Redesigning a minibinder against a nuclear transport factor 2 family protein

The target was a nuclear transport factor 2 family protein from Betaproteobacteria.

Target sequence: MTLHVIGRAAAIVFLTAAVTHCSRSDPERELRSAIAAMARAIEQREPTVFLDSVADDFSKESGTFGKHEVRRLLNGVHLRNEKISINAVVSEVRIEGERAHAKVRVVARGSSGLLPERGQSWNFDSVWRRESGGWKIFNADWE

Starting binder: EPLDWAALSDGEKKEAEFMLDFVSFLFGPLSLEEAEEELEQLREERRRKGGGDEKLNDLIVIRETAVRIMRARSQ

In silico complex, binder last:
């Protein structure tokens, strides 16, 4: 009797704790976290993880540069660099319901073999949409 | 196939400049002649590998795009 009661109470407590820890999220914090996770995905050579945050209808300003082209560029980065460092600094976030805008400065450094480290930076104006899997980028512009 | 630089919109030129910056990150700054030589080396590598390396195929497309842009701008 006592053993069965203990087992049932423990199961209820675990269920309740799991539901309680399903979380409250600040949309801006979620977006900043998604951007940071995308940078880490490039560094860790996980292009599928990066692309999970890119909307299937992603387009660059002109409409000719989509998610397939993003995948191609990622493959180039990983093939040409043995060591990769991505610093993504978010300077501005504006949440507008299920949409968001983020200004992100990206500093990329890469190296291969004995060649000197290469670096490049971009400033992105990005537009995001809240989807069932989280924030996804669907448009970007840059300088 | 030649790219007509003068016919590109401002947005298309901006996209082309992004590609050159990105390629400079991948390969370092190269002259057009050096970029064409690098492209031929990549194509030779593809021939040696038999054509099944999808990442190499992607890198070749990236370099081909950059060479086309560089040729168009050098006219």
């Amino acid at each position: 009797m006592t053993l069965h009661v203990i087992g049932r109470a423990a199961a209820i407590v675990f269920l309740t704790a799991a539901v309680t820890h399903c979380s409250r999220s600040d949309p801006e914090r979620e977006l900043r976290s998604a951007i940071a996770a995308m940078a880490r995905a490039i560094e860790q050579r996980e292009p599928t993880v990066f692309l999970d945050s890119v909307a299937d209808d992603f387009s660059k300003e002109s409409g000719t540069f989509g998610k397939h082209e993003v995948r191609r560029l990622l493959n180039g980065v990983h093939l040409r660099n043995e060591k990769i460092s991505i610093n993504a600094v978010v300077s501005e976030v504006r949440i507008e319901g299920e949409r968001a805008h983020a200004k992100v400065r990206v500093v990329a450094r890469g190296s291969s073999g004995l060649l000197p480290e290469r670096g490049q930076s971009w400033n992105f104006d990005s537009v995001w949409r809240r989807e069932s899997g989280g924030w996804k980028i669907f448009n970007a512009d840059w300088e | 196939e030649p790219l007509d630089w003068a016919a590109l919109s401002d947005g298309e030129k901006k996209e082309a400049e992004f590609m050159l910056d990105f390629v400079s990150f991948l390969f370092g700054p190269l002259s057009l002649e050096e970029a064409e030589e690098e492209l031929e080396q990549l194509r030779e590598e593809r021939r040696r590998k038999g054509g099944g390396d999808e990442k190499l195929n992607d890198l070749i497309v990236i370099r081909e795009t950059a060479v086309r842009i560089m040729r168009a701008r050098s006219q």

Every structure and every effect on binding here came from a model's prediction, and none was measured.

1. The first mutant was D21Q/I62F. Binder D21 made a backbone hydrogen bond with target Q120, and I62 lay against target R72 and L73. So altered, the binder was predicted to bind far less readily. F62 kept both neighbors, but Q21 bonded to target W122 instead, and binder F22 lost touch with that tryptophan, possibly a costly trade.

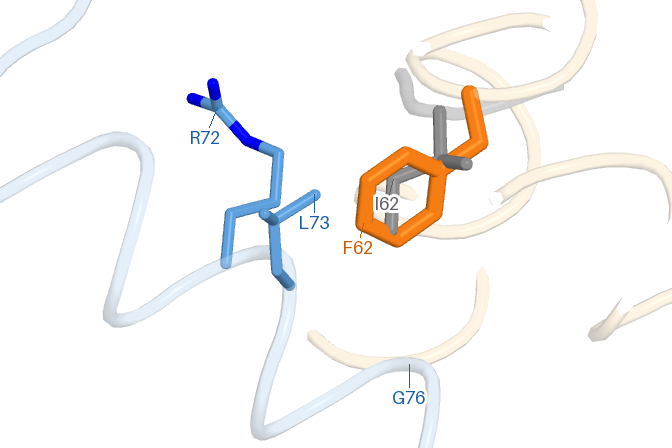
I62F beside target R72, L73 and G76, with the old side chain gray, the new one orange and target residues blue. Each close-up shows one of several predicted models, with close polar atoms joined by dashes; the description keeps to bonds found in a majority of the models.

2. Next came F18Y/S24I/E38D. F18 nestled among target W122, F124 and W142, while S24 and E38 only grazed target R118 and R80, respectively. The trio greatly worsened modelled binding. No reliable complex emerged, though a hydroxyl may be unwelcome in that aromatic cluster.

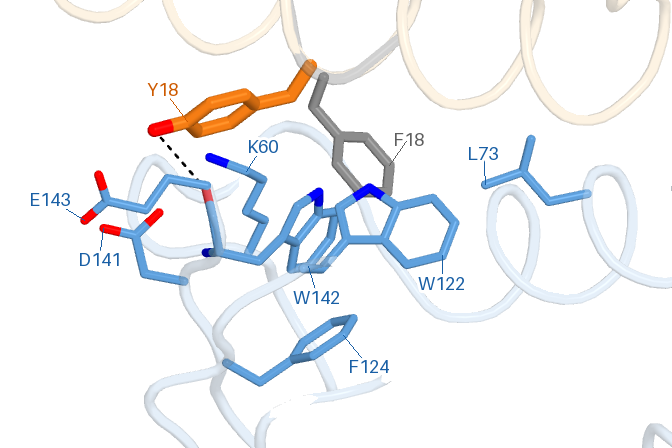
F18Y with target W122, F124 and W142.

3. In E15L/L26H/I62L, the outgoing E15 touched target K60 and F65 and hydrogen-bonded to S62 and T64. L26 rested on target G76, V77 and R80, and I62 on R72 and L73. The computed result was much weaker binding. The model could not place the binder with confidence, leaving the cause open.

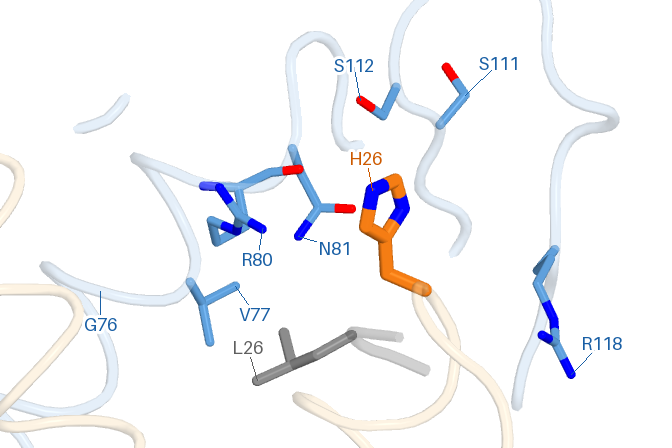
L26H near target G76, V77 and R80.

4. E15I/E38A/I62L revisited E15, with its hydrogen bonds to target S62 and T64, along with E38 near target R80 and I62 on R72 and L73. With these substitutions the complex was expected to be more stable, and this mutant became the incumbent. I15 packed against target K60, E61, F65 and W142, A38 made no lasting contact, and L62 kept R72. A greasy side chain reaching both aromatic rings plausibly outweighed the lost hydrogen bonds, although its effect was not isolated.

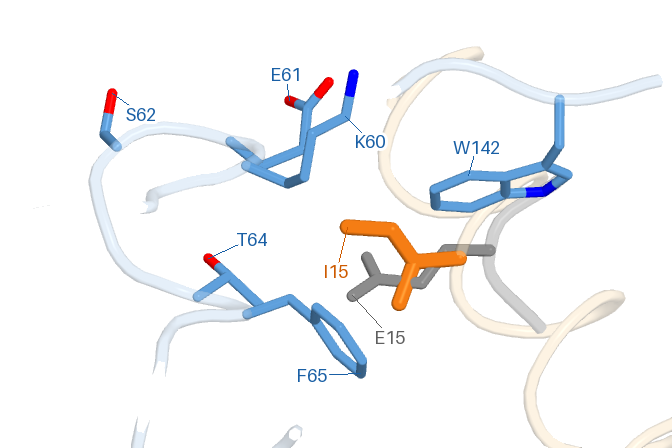
E15I among target K60, E61, F65 and W142.

5. F22I/V23A/K55E changed F22, which touched target L73, V77 and W122, and K55, which leaned on target L79. V23 had no regular partner. The combination was a predicted loss for binding. E55 kept L79, but I22 no longer reached V77, and binder D58 lost its salt bridge to target R71. Isoleucine was perhaps too small to replace the ring.

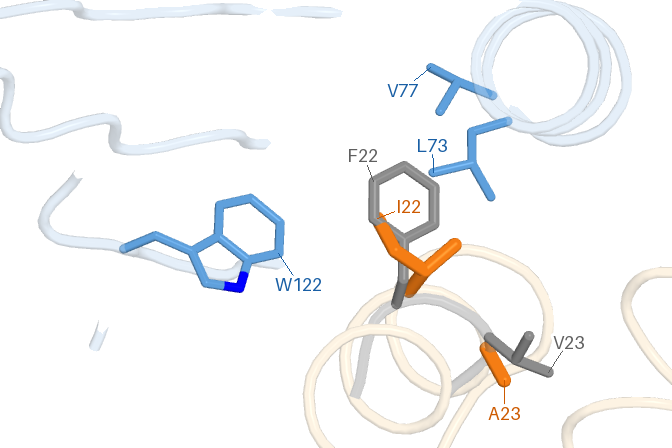
F22I and V23A with target L73, V77 and W122.

6. V61E/L62Q replaced two residues of the binder's third helix that sat against target R72. This binder was predicted to engage the target far less readily. E61 hardly met the arginine despite its opposite charge, while Q62 bonded to its backbone and touched target L73. Nonpolar packing along R72 may matter more here than polar pairing.

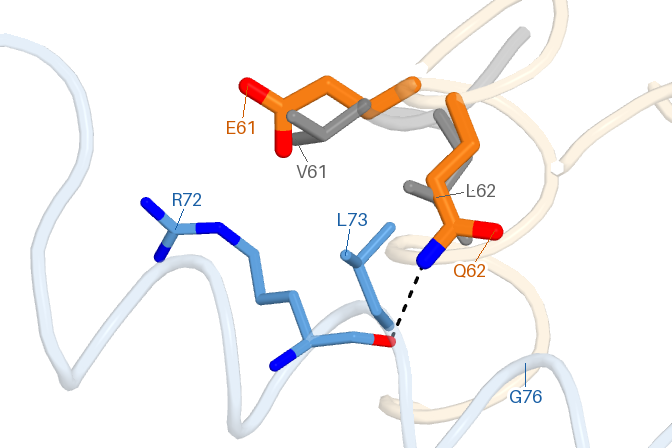
L62Q and V61E beside target R72, L73 and G76.

7. Consider F18I/L26Q. F18 occupied the target's W122, F124 and W142 cluster, and L26 covered target G76 and V77 while making a backbone hydrogen bond with R80. The pair sharply worsened predicted binding. There was no trustworthy structure to inspect, but losing a ring and adding a polar group could each have weakened a hydrophobic anchor.

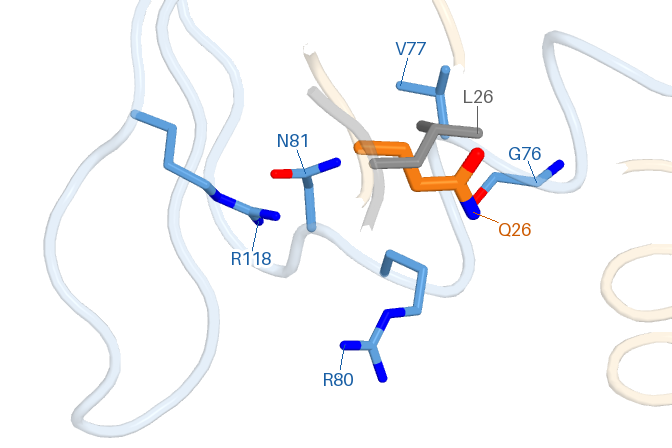
L26Q near target G76, V77 and R80.

8. K55F/D58E altered K55, on target L79, and D58, which formed salt bridges with target R71 and R72 and a hydrogen bond with N75. Binding was computed to be far weaker. F55 still met L79, but E58 merely brushed R72. The extra methylene probably carried the charge out of position.

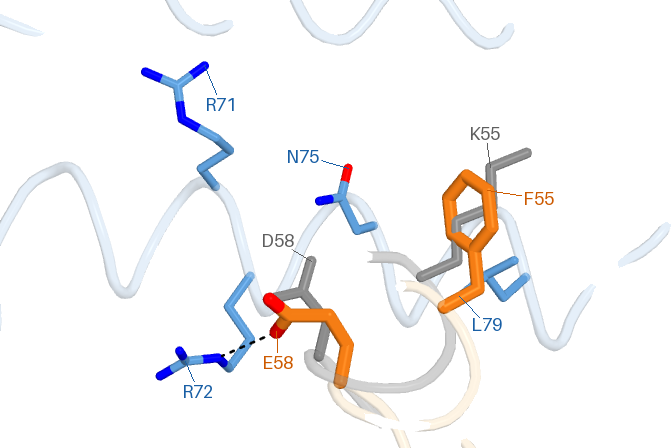
D58E and K55F with target R71, R72, N75 and L79.

9. P29D/A38E changed a loop proline and a second-helix alanine, neither in steady contact with the target. The modelled complex became more stable, making this the incumbent. D29 stayed clear of the target and the restored E38 just grazed target R80. Elsewhere, binder L26 regained its packing on R80, and K55 and D58 settled against target N75. The benefit may have been indirect, or come from added negative charge facing an arginine-rich surface.

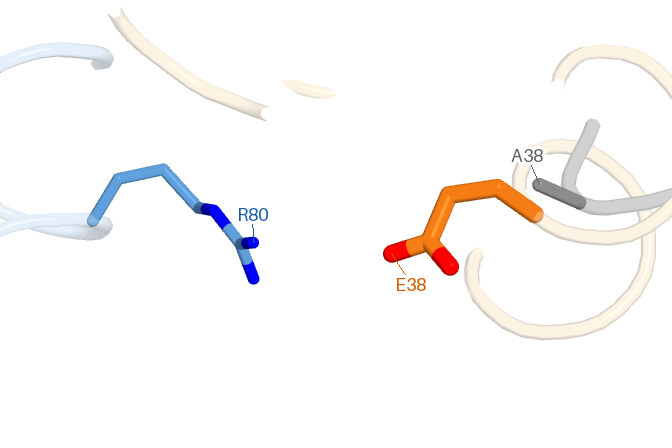
A38E with target R80.

10. I15V/L26Q/D58N involved I15, on target K60, E61, F65 and W142; L26, on target G76, V77 and R80; and D58, paired with target R71, R72 and N75. Together they were a large predicted loss for binding. No dependable arrangement was found, and reduced bulk, added polarity or the missing charge could each have contributed.

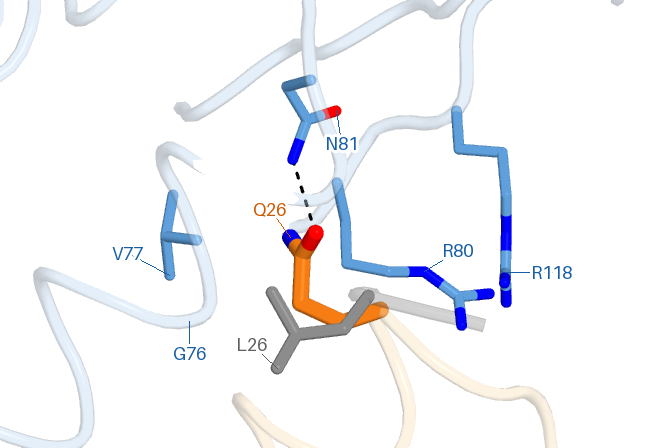
L26Q beside target V77, R80 and N81.

11. I15K/F22A took away I15, which reached target F65 and W142, and F22, which spanned target L73, V77 and W122. The resulting binder was expected to bind much less readily. K15 kept both aromatic partners and bonded to the backbone of target A140, but A22 retained only L73, which binder F18 stopped touching. Removing the ring likely hollowed out the interface.

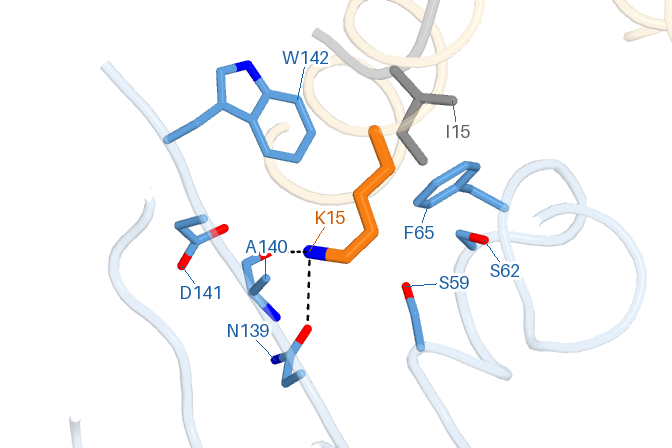
I15K with target S62, F65, A140 and W142.

12. Then came I15F/F25Y. I15 sat by target F65 and W142, while F25 lay across target A108 to G110 and R118 to Q120, with a backbone hydrogen bond to R118. Modelled binding worsened greatly. The binder's placement was uncertain, so crowding by either larger side chain remained a guess.

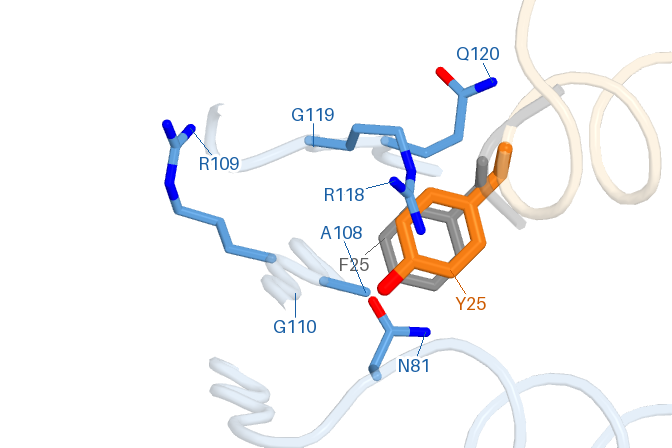
F25Y against target A108 to G110 and R118 to Q120.

13. In K14I/M19F, the original K14 formed a salt bridge with target D141 and a hydrogen bond to the W142 backbone, and M19 touched target F65 and L73. The calculation gave much weaker binding, with no convincing complex. Isoleucine cannot make the lysine's polar bonds, and a rigid ring might fit poorly where flexible methionine sat.

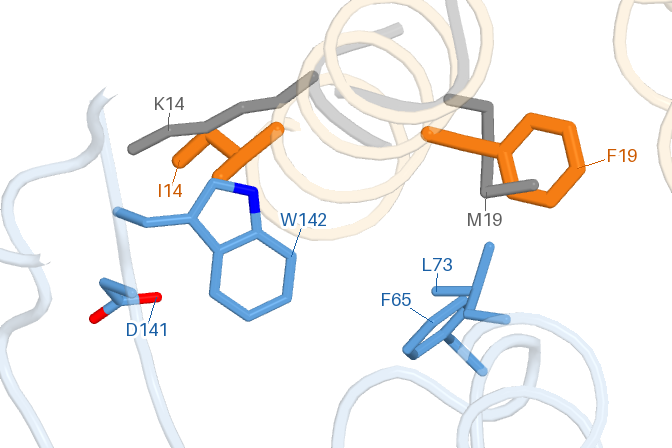
K14I and M19F with target F65, L73, D141 and W142.

14. R63L/R73M replaced two third-helix arginines of the binder that had no consistent target contact. The complex was predicted to be more stable, and the mutant took over as incumbent. Neither new residue engaged the target, though binder I15 picked up target T64 and M19 let go of F65. These small shifts did not explain the result, but shedding positive charge may have helped.

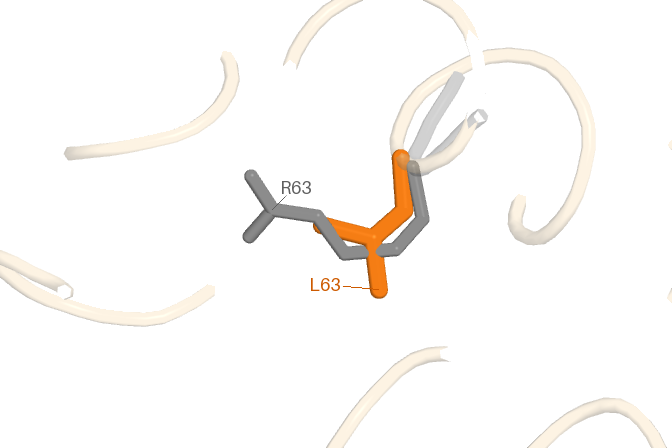
R63L, with no target residue close enough to be drawn.

15. F18L/L26W changed F18, now touching target L73, W122, F124 and W142, and L26, on target G76, V77 and R80. This was a heavy computed loss for binding. W26 reached new partners, including target I84, I86 and A108, but L18 kept only W142, and binder F22 and F25 lost target V77 and G110, respectively. The tryptophan apparently could not compensate and may have displaced its neighbors.

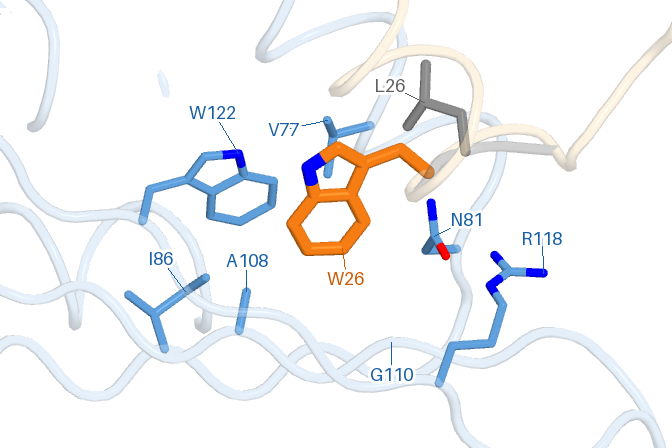
W26, from L26W, among target V77, N81, I86 and A108.

16. D58E/V61R altered D58, bonded to target R72 and N75, and V61, resting on R72. The binder was predicted to bind far less readily. E58 held the salt bridge but lost N75, and R61 brought a positive charge close to R72. Repulsion and an overlong acid were both plausible causes.

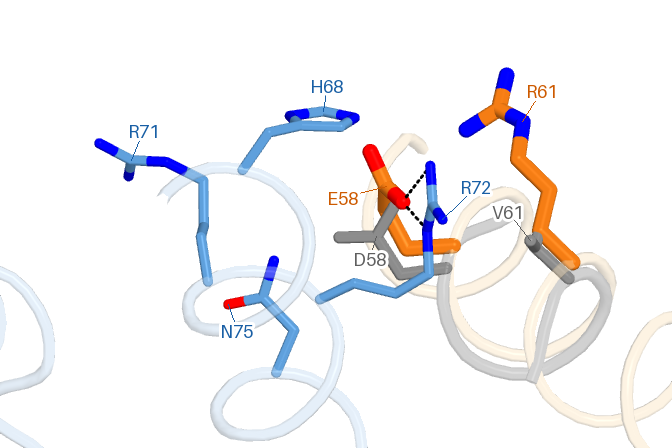
D58E and V61R with target R71, R72 and N75.

The best design overall was mutant 14, carrying E15I/P29D/I62L/R63L/R73M, with position 38 back at glutamate. Its interface was confidently modelled, and its predicted binding was far better than the starting binder's.

Final binder: EPLDWAALSDGEKKIAEFMLDFVSFLFGDLSLEEAEEELEQLREERRRKGGGDEKLNDLIVLLETAVRIMRAMSQ

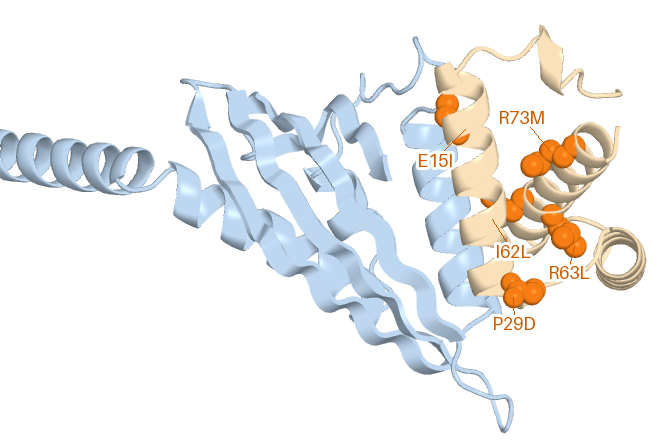
The final complex, with the target pale blue, the binder pale orange and side chains that differ from the start as orange spheres.

Since substitutions always came in groups, preferences at single positions are inferences. The predictions favor a hydrophobic face on the binder's first helix: phenylalanine at 18 and 22 around target L73 and W122, phenylalanine at 25 across the target's strands, methionine at 19 on L73, and leucine at 26 on G76 and V77. At binder position 15 they favor isoleucine beside target F65 and W142, with K14 next door pairing with target D141.

On the binder's third helix, they favor the short acid D58 between target R72 and N75, aliphatic residues at 61 and 62 along R72, and K55 and L59 against target L79. Away from the interface, they lean toward less positive charge. They argue against resizing the phenylalanines, putting polar or bulky residues at 26, lengthening or neutralizing D58, removing the charge at 14, and placing a charge at 61.